# Substitutions in a two-helix binder for a DUF6794 domain-containing protein

The target is a DUF6794 domain-containing protein from Prevotellaceae; the sequence shown may be one domain of it.

Target sequence: MARCPKTAAEAFKRLDKRLSEGEKKAIRDAEDMVEFHFSLGLWIRNYWIHTGERENLESLLKDVGEPEFLIGDMASSAILDAYQKHLKE

Starting binder, the first parent: SNEEIKKILEVELRQNIERQERSIKLLKEYIKEYKKVKDKDKEKAEKVKRIIRLLKKAIDLYKRLIKYLRRQIKKLNN

Modelled complex:
């Protein structure tokens, strides 16, 4: 089973299930997602980005609107920003 | 412990400063390449321009990460 989700909807469903309501509130209210870079962002890099599942990652990043990136830090930042937007909807 | 957390944050800070510096150096190199090719090869010029845009995004991300890390380290000094 692929570890990296293929779509934003799948990614957000997994994050919604993983995170408490308190953690979601903190993300929703954050002014800058860098405060999560070394916590949730690190988890995303380890479990989704640095897995070797390039096709899935490229599909996910296209779906969140950032199809190009130079480094894993940019990829996790894009996913975190998209998730915050999802929580604000 | 706070000393262990501080050491981890200081390593992260140093790494992100280095990554930003490398990104700035690359940005300068790609800007030179763009000037060289912009009137000669439109397709290559567009690819270089996309890389420049991505480098600027990376440099901004590192700037924000460095600022955050310095704040966290400062909190542990108090």
């Amino acid at each position: 089973m692929a570890r990296c989700p293929k779509t934003a909807a799948e990614a957000f469903k997994r994050l919604d299930k993983r995170l408490s309501e308190g953690e979601k509130k903190a993300i929703r209210d954050a002014e800058d997602m860098v405060e999560f870079h070394f916590s949730l962002g690190l988890w995303i890099r380890n479990y989704w980005i640095h897995t070797g599942e390039r096709e899935n990652l490229e599909s996910l990043l296209k779906d969140v609107g950032e199809p190009e990136f130079l480094i894993g830090d940019m990829a996790s930042s894009a996913i975190l920003d998209a998730y915050q937007k999802h929580l604000k909807e | 412990s706070n000393e262990e957390i501080k050491k981890i944050l200081e390593v992260e800070l140093r790494q992100n400063i280095e990554r930003q510096e490398r990104s700035i150096k690359l940005l300068k190199e790609y800007i030179k390449e763009y000037k060289k090719v912009k009137d000669k090869d439109k397709e290559k010029a567009e690819k270089v321009k996309r890389i420049i845009r991505l480098l600027k995004k990376a440099i901004d991300l590192y700037k924000r990460l460095i600022k955050y890390l310095r704040r966290q380290i400062k909190k542990l000094n108090n």

Every structure and every binding outcome below is a computed prediction, and nothing here has been measured.

## Around the target's Phe38

Q: Step 1 makes one substitution in helix 2 of the binder, p.Leu69Phe. Relative to the parent, is the variant predicted to bind the target more tightly or more loosely?

A: Much more loosely, by prediction, so the parent stays. Leu69 rests against the target's Phe38, and Phe69 still does. Around it, though, the binder's Leu65 and Tyr68 lose their contact with Phe38, and Arg64 loses its packing against Asp32. A likely reason is size: the ring is bulkier than leucine and may crowd its neighbours.

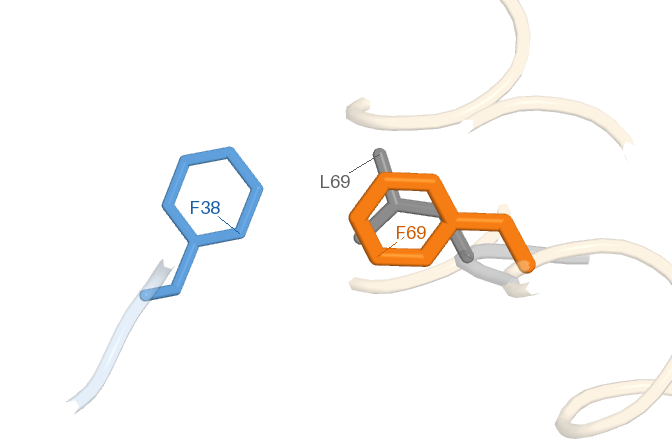
Close-up of p.Leu69Phe, with the old side chain gray, the new one orange and the target's Phe38 blue. The close-ups each come from a single predicted structure, whose polar contacts are dashed; the text counts only contacts that most of the models share.

Q: Step 2 changes another helix 2 residue of the binder, p.Tyr68Ser. What is the predicted binding consequence?

A: Reduced binding is predicted, by a clear margin, and the substitution is dropped. Tyr68 lies against the target's Val34, Glu35 and Phe38, and its side chain hydrogen-bonds to the backbone of Glu35. Ser68 keeps only a marginal contact with Val34. Serine is probably too small to replace the tyrosine ring's contacts.

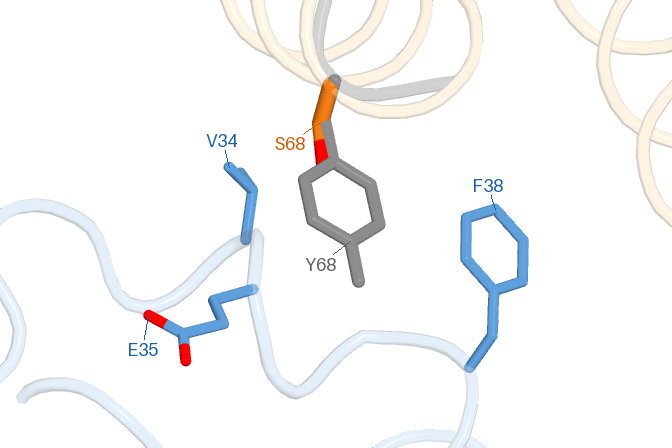
Close-up of p.Tyr68Ser, with the target's Val34, Glu35 and Phe38.

Q: Step 3 combines p.Glu12Asp and p.Arg19Lys in helix 1 with p.Leu61Met and p.Leu69Ala in helix 2. Does the set help or hurt predicted binding?

A: It hurts, and the predicted loss is large; the parent is unchanged. Asp12 still touches the target's Phe38, and Lys19 keeps the salt bridge with Asp73. Met61 holds Asp73 and Met74 but loses Ser77. Ala69 loses Phe38, as do Leu65 and Tyr68, while Tyr62 gains a contact with Asp73. Alanine is probably too short to fill leucine's place at 69, but the four changes cannot be separated here.

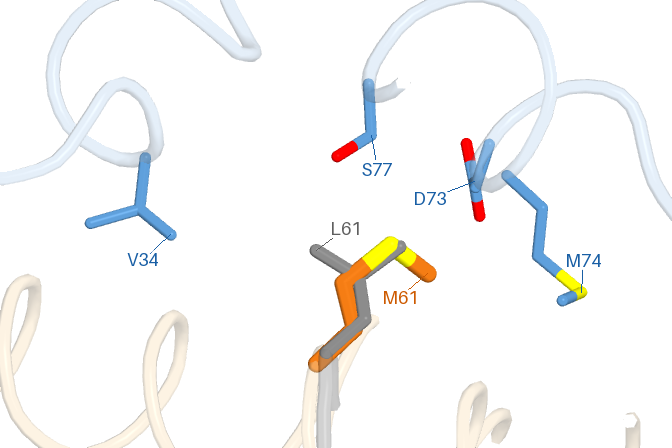
Close-up of p.Leu61Met, one of this step's substitutions, with the target's Val34, Asp73, Met74 and Ser77.

Q: Step 4 puts four substitutions into helix 2: p.Leu61Tyr, p.Leu65Tyr, p.Tyr68Phe and p.Leu69Asn. Is the set a predicted upgrade?

A: No, a steep downgrade by prediction, and none of it is kept. In the parent, Leu61 meets the target's Asp73, Met74 and Ser77, Leu65 meets Val34, His37 and Phe38, and Tyr68 and Leu69 also reach Phe38. The variant gives no bound arrangement reliable enough to read, so its contacts explain nothing. Two bulky rings and a polar asparagine replacing leucines may be a poor fit, though the set hides which matters.

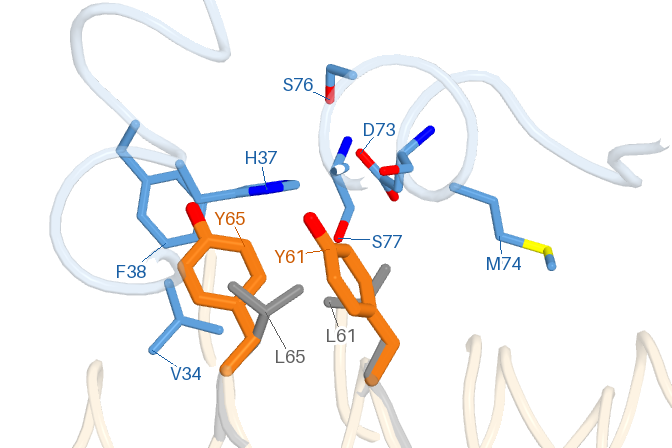
Close-up of p.Leu61Tyr and p.Leu65Tyr, the variant laid onto the earlier design's pose, with the target's Val34, His37, Phe38, Asp73, Met74, Ser76 and Ser77.

## Between the Leu70 and Met74 patch and Phe38

Q: Step 5 joins p.Asn2Lys, p.Lys6Ile and p.Glu12Asn in helix 1 with p.Leu54Ala in helix 2. Which is predicted to bind the target more tightly, this variant or the parent?

A: Neither; the two are predicted to be about equal, and the parent stays. Positions 2 and 6 have no steady target contact before or after. Asn12 still touches the target's Phe38. Leu54 lies against Glu68, Leu70 and Met74, whereas the smaller Ala54 keeps only Leu70. Tyr62 gains Asp73 and Tyr68 loses Phe38. The trimmed contact at 54 may matter little, or another change may offset it.

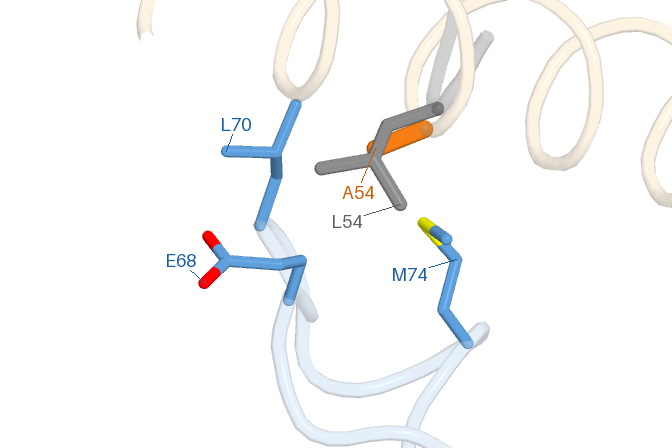
Close-up of p.Leu54Ala, one of this step's substitutions, with the target's Glu68, Leu70 and Met74.

Q: Step 6 returns to position 69 in helix 2 with p.Leu69Tyr alone. Does it hurt the binder's predicted binding?

A: Yes, it is predicted to hurt binding badly, and Leu69 remains. Tyr69 still touches the target's Phe38, but Leu65 and Tyr68 lose that residue and Arg64 loses its packing against Asp32. These are the same losses seen with phenylalanine in step 1, which suggests that an aromatic ring is too bulky here.

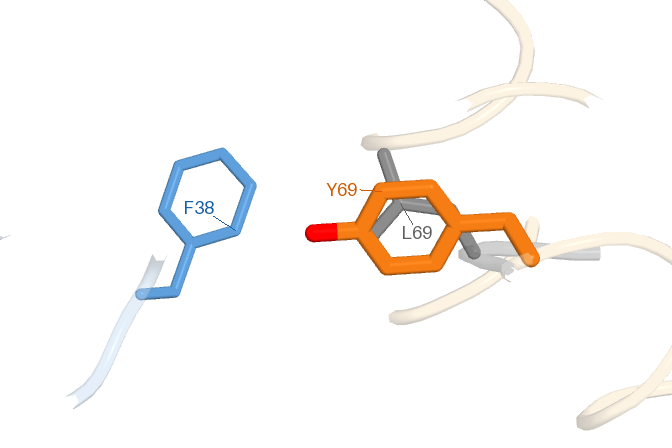
Close-up of p.Leu69Tyr, with the target's Phe38.

Q: Step 7 makes the single helix 2 substitution p.Leu65Tyr. Is the variant predicted to be a tighter or a looser binder than the parent?

A: Looser, by a clear predicted margin, so Leu65 is retained. Tyr65 keeps leucine's contacts with the target's Val34, His37 and Phe38, and adds Asp73 and a hydrogen bond with His37. Elsewhere Lys57 loses its salt bridge with Glu66, Ala58 loses Met74, and Arg64 loses its packing against Asp32. The larger side chain may gain locally while disturbing its neighbours.

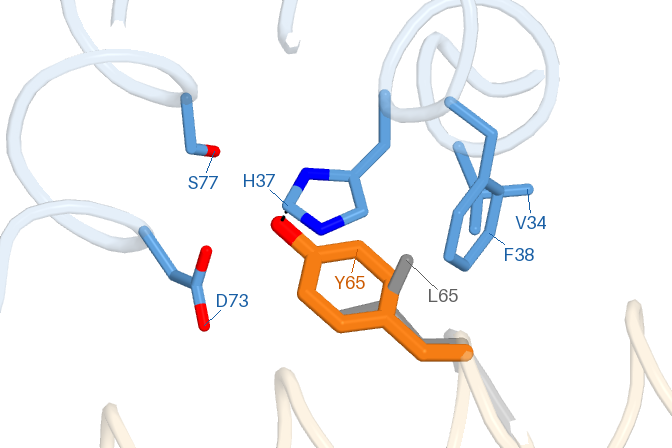
Close-up of p.Leu65Tyr, with the target's Val34, His37, Phe38, Asp73 and Ser77.

Q: Step 8 combines p.Glu12Val in helix 1 with p.Leu54Phe, p.Tyr62Phe and p.Tyr68Lys in helix 2. What is the predicted effect on binding?

A: Strongly reduced binding is predicted, and the parent stands. Val12 still touches the target's Phe38, and Phe62 still touches Ile71. Phe54 swaps Glu68 for Phe69 while keeping Leu70 and Met74. Lys68 forms a salt bridge with Glu35, as does Arg71, but position 68 loses Phe38 and the hydrogen bond to Glu35's backbone. Leu55 also loses Leu70, and Leu61 loses Ser77. Added charge pairing evidently does not rescue the set, whose members cannot be judged singly.

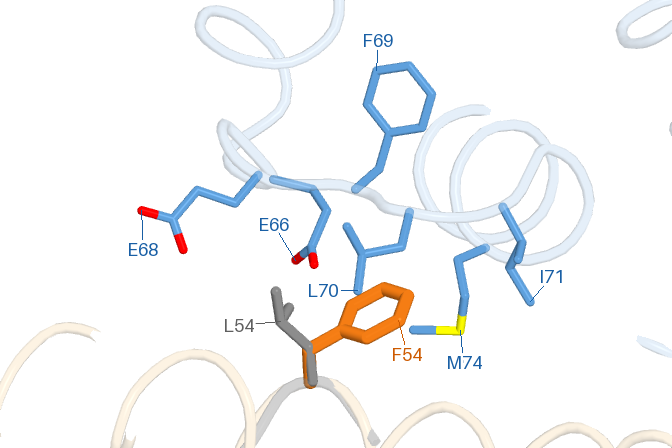
Close-up of p.Leu54Phe, one of this step's substitutions, with the target's Glu66, Glu68, Phe69, Leu70, Ile71 and Met74.

Q: Step 9 makes four helix 2 substitutions: p.Arg53Gln, p.Leu54Ile, p.Arg64Trp and p.Leu65Ala. Do they help or hurt predicted binding?

A: They hurt, with a large predicted loss, and the parent is kept. Before the change, Arg53 has no steady target contact, Leu54 covers the target's Glu68, Leu70 and Met74, Arg64 pairs with Asp32 and lies along Val34, and Leu65 fills in by Val34, His37 and Phe38. No trustworthy bound model emerges afterwards. Tryptophan lacks arginine's positive charge and alanine lacks leucine's bulk; either could contribute.

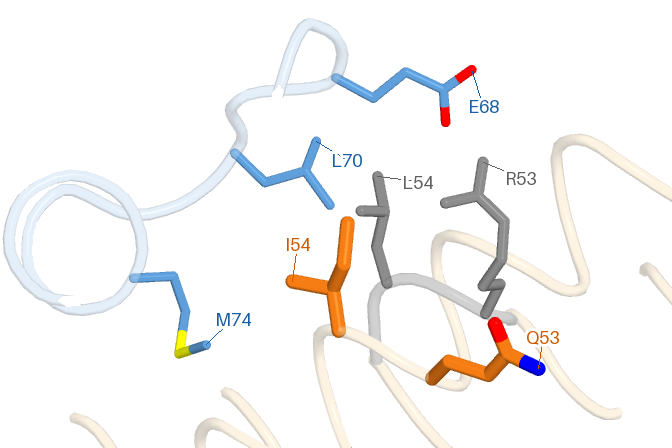
Close-up of p.Leu54Ile and p.Arg53Gln, with the target's Glu68, Leu70 and Met74.

## Leu70, Met74 and the edge of helix 2

Q: Step 10 joins p.Glu12Arg and p.Arg19Glu in helix 1 with p.Leu55Phe and p.Leu69Phe in helix 2. Is this a predicted upgrade?

A: No, more of a sidegrade: predicted binding is about level, and the parent stays. Arg12 and Phe69 both touch the target's Phe38, while Leu65 and Tyr68 lose it. Glu19 gives up the salt bridge with Asp73, as expected between two negative charges, though Tyr62 now touches Asp73. Phe55 has only a faint contact with Leu70. Phenylalanine at 69 is costly alone in step 1, so a companion may compensate; the contacts do not show which.

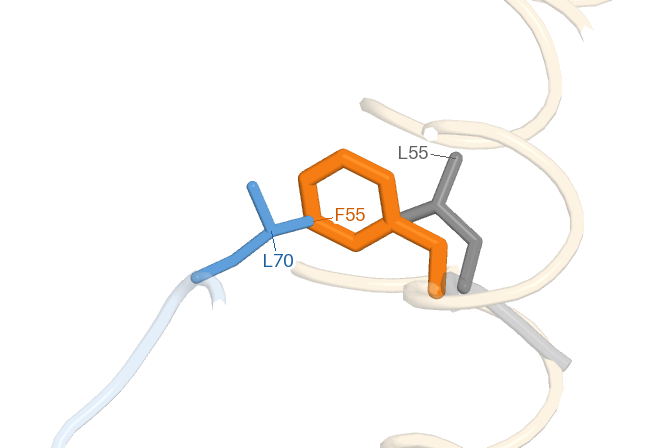
Close-up of p.Leu55Phe, one of this step's substitutions, with the target's Leu70.

Q: Step 11 tests p.Leu54Ile in helix 2 by itself. Which is predicted to bind more tightly, the variant or the parent?

A: Neither; they look equivalent by prediction, and Leu54 stays. Ile54 keeps the target's Glu68 and Met74 but loses Leu70, which Leu55 also loses. Lys57 gains Met74 and Tyr62 gains Asp73. Isoleucine is as greasy as leucine and similar in size, which probably explains the small effect.

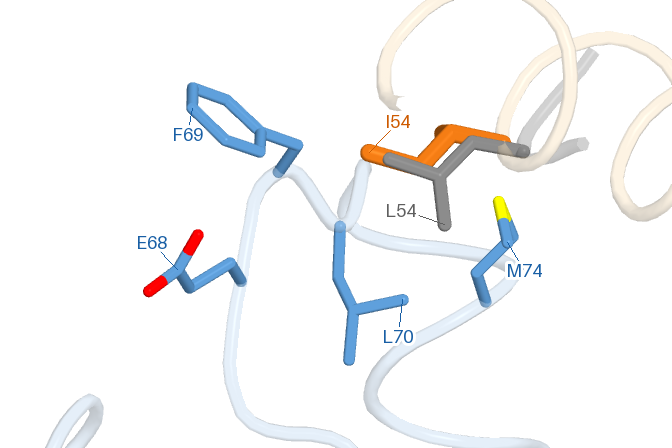
Close-up of p.Leu54Ile, with the target's Glu68, Phe69, Leu70 and Met74.

Q: Step 12 is the single helix 2 substitution p.Arg53Lys. Does it hurt the binder's predicted binding?

A: No, predicted binding is essentially unchanged, and the parent keeps Arg53. Neither side chain makes steady contact with the target. Both are positively charged, so a small effect is unsurprising.

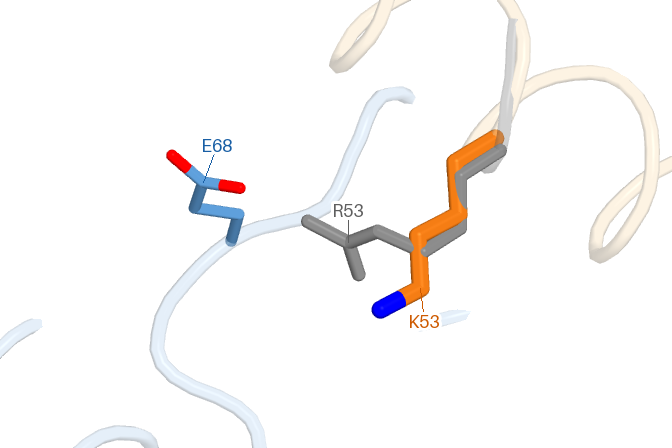
Close-up of p.Arg53Lys, with the target's Glu68.

Q: Step 13 combines p.Arg19Thr in helix 1 with p.Arg50Asp, p.Tyr62Lys and p.Leu65Gln in helix 2. Is the variant predicted to bind more tightly or more loosely than the parent?

A: Far more loosely, by prediction, and all four are discarded. The parent's Arg19 and Arg50 form salt bridges with the target's Asp73 and Glu68, Tyr62 touches Ile71, and Leu65 lies against Val34, His37 and Phe38. The variant yields no dependable bound model. Aspartate at 50 would bring a negative charge towards Glu68, a plausible source of repulsion, but the blame cannot be divided.

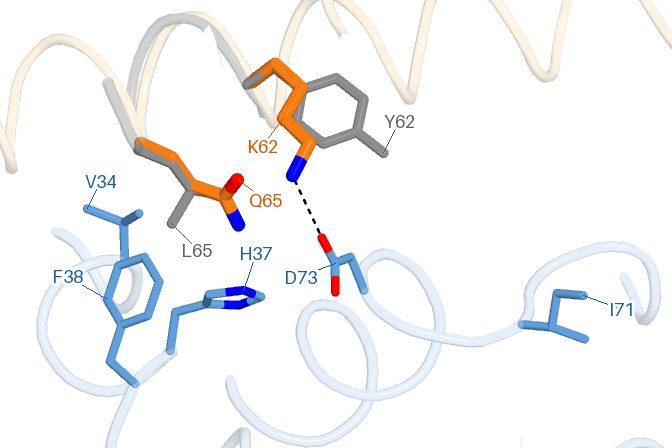
Close-up of p.Leu65Gln and p.Tyr62Lys, with the target's Val34, His37, Phe38, Ile71 and Asp73.

## Leu61 beside Asp73, Met74 and Ser77

Q: Step 14 makes one helix 2 substitution, p.Leu61Ile. What is its predicted binding consequence?

A: Much weaker binding is predicted, and Leu61 is kept. Ile61 still touches the target's Asp73 and Met74 but loses Ser77. Arg19 also loses its salt bridge with Asp73 and Arg64 its packing against Asp32, while Arg50 gains packing against Glu68. The two side chains are equally greasy, so the difference in shape is the likelier cause.

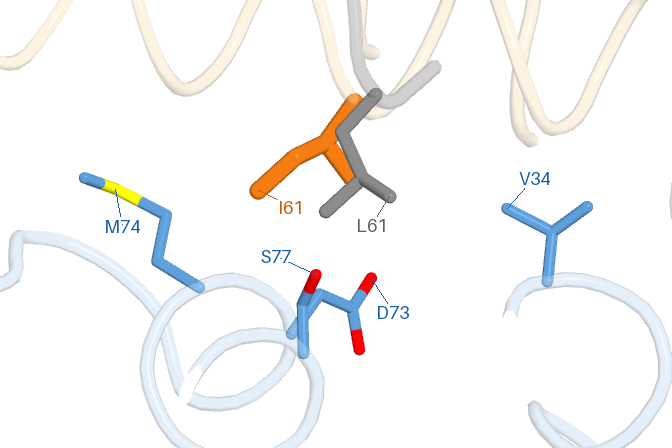
Close-up of p.Leu61Ile, with the target's Val34, Asp73, Met74 and Ser77.

Q: Step 15 brings in four glutamines: p.Glu12Gln and p.Asn16Gln in helix 1, p.Leu61Gln and p.Arg64Gln in helix 2. Do they help or hurt predicted binding?

A: They hurt, and the predicted drop is large; the parent is untouched. In it, Glu12 touches the target's Phe38, Asn16 makes slight contact with Phe38 and Asp73, Leu61 covers Asp73, Met74 and Ser77, and Arg64 pairs with Asp32. No credible bound model is available for the variant. Glutamine is polar where Leu61 is greasy and uncharged where Arg64 is positive, so either change might contribute.

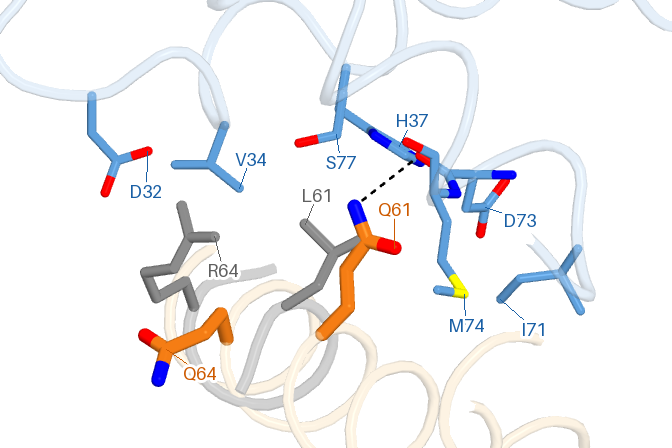
Close-up of p.Leu61Gln and p.Arg64Gln, with the target's Asp32, Val34, His37, Ile71, Asp73, Met74 and Ser77.

## Helix 1 and its reach towards Phe38 and Asp73

Q: Step 16 makes the single helix 1 substitution p.Tyr30Phe. Is it a predicted upgrade?

A: No, a sidegrade: predicted binding is about the same, and Tyr30 stays. The change removes a hydroxyl group, but position 30 has no steady target contact with either residue, which fits the lack of effect.

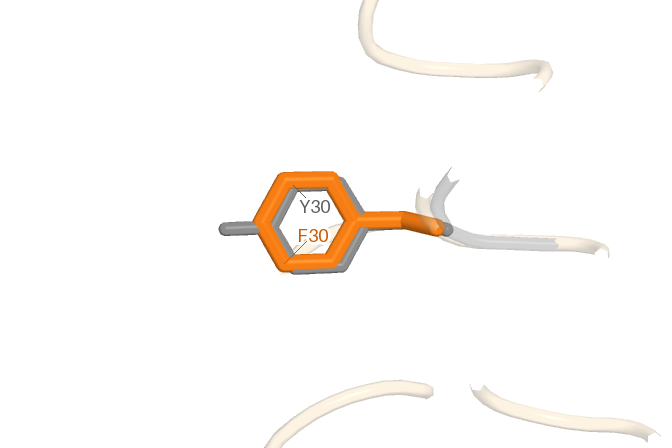
Close-up of p.Tyr30Phe; no target residue is close enough to be drawn.

Q: Step 17 tests p.Arg19Lys in helix 1 alone. Which is predicted to bind the target more tightly, the variant or the parent?

A: The variant, by a clear predicted margin, so it becomes the new parent and Lys19 is carried forward. Lysine keeps both the positive charge and the salt bridge with the target's Asp73, and Tyr62 gains a contact with Asp73. That extra contact also appears in steps that bring no predicted gain, so the contacts do not really explain the improvement.

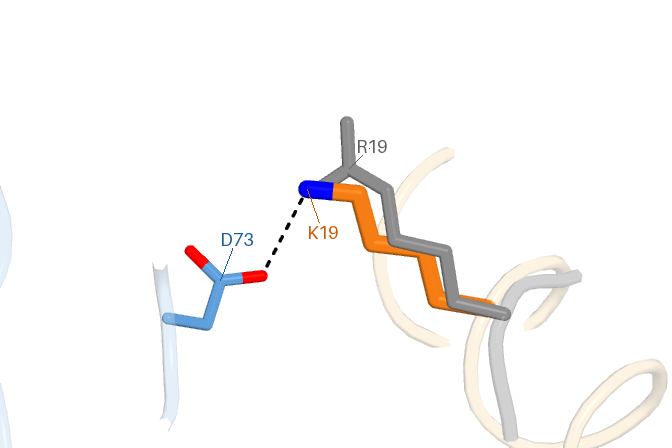
Close-up of p.Arg19Lys, with the target's Asp73.

Q: Step 18 builds on the Lys19 parent with p.Glu12Arg and p.Asn16Gln in helix 1, and p.Leu55His and p.Gln72Val in helix 2. Does the set hurt the binder's predicted binding?

A: No, it is predicted to help, clearly, and all four substitutions are carried forward. Arg12 still touches the target's Phe38. Gln16 now rests against Phe38, where Asn16 makes only slight contact; its longer side chain probably helps it reach. His55 loses Leu70, position 72 has no steady contact either way, and Leu65 and Tyr68 lose Phe38. The gain belongs to the set, not to any one member.

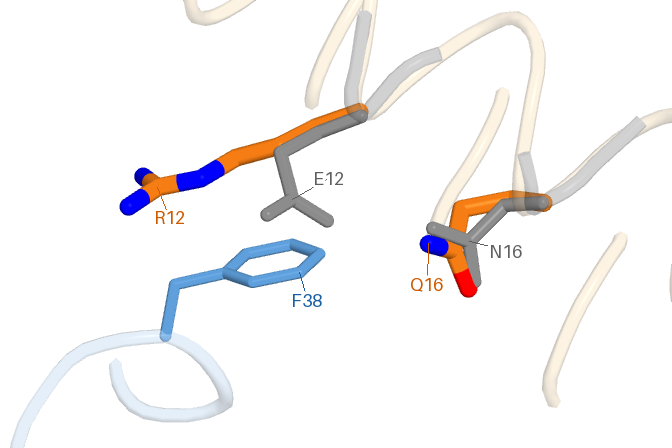
Close-up of p.Glu12Arg and p.Asn16Gln, with the target's Phe38.

## The resulting design and what the target wants

The step 18 variant is the overall best by prediction. It differs from the starting binder by p.Glu12Arg, p.Asn16Gln, p.Arg19Lys, p.Leu55His and p.Gln72Val.

Final binder sequence: SNEEIKKILEVRLRQQIEKQERSIKLLKEYIKEYKKVKDKDKEKAEKVKRIIRLHKKAIDLYKRLIKYLRRVIKKLNN

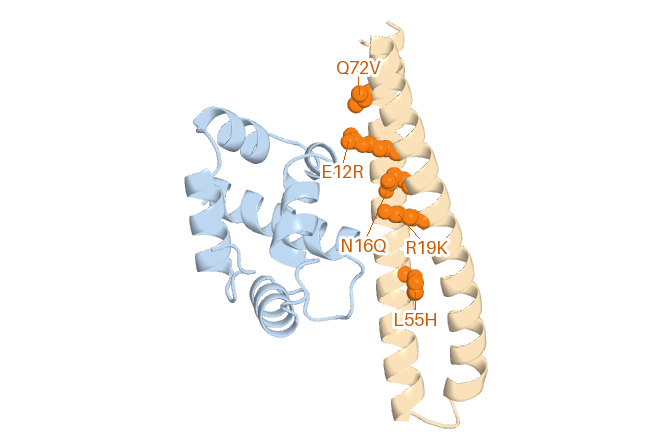
The whole final complex, with the target pale blue, the binder pale orange and the side chains that differ from the start shown as orange spheres.

The predictions favor a greasy core on helix 2 of the binder. Leucine is the best choice tried at 61, beside the target's Asp73 and Ser77, where even isoleucine alone is costly. Leucine is also favored at 65, near Val34 and His37, where tyrosine alone loses. At 69, against Phe38, tyrosine or phenylalanine alone loses heavily, although phenylalanine is tolerated in one mixed set. At 68, a tyrosine beside Val34 and Glu35 is favored over serine; phenylalanine and lysine appear only in losing sets.

Around that core, the target's acidic residues suit positive side chains. In the final model, Lys19 pairs with Asp73, Arg50 with Glu68, Lys57 with Glu66 and Arg64 with Asp32. Only position 19 is tested alone, where lysine is predicted to beat arginine. Its salt bridge may not be essential, since glutamate there sits in a set that holds level. Losing the charge at 50 or 64 is seen only within losing sets, so keeping it is the cautious choice, not a proven need.

Other positions look more forgiving. Position 54 accepts isoleucine, and alanine within a level set. Position 12 touches Phe38 with several kinds of side chain, and arginine there belongs to the final gain. Positions 30 and 53 make no steady contact, and the conservative swaps tried there change little.

What the predictions advise against is extra bulk at 65 or 69, a reshaped side chain at 61 and a small one at 68. They also warn against counting contacts alone: Leu65 and Tyr68 lose Phe38 in heavily losing variants and in the final design alike.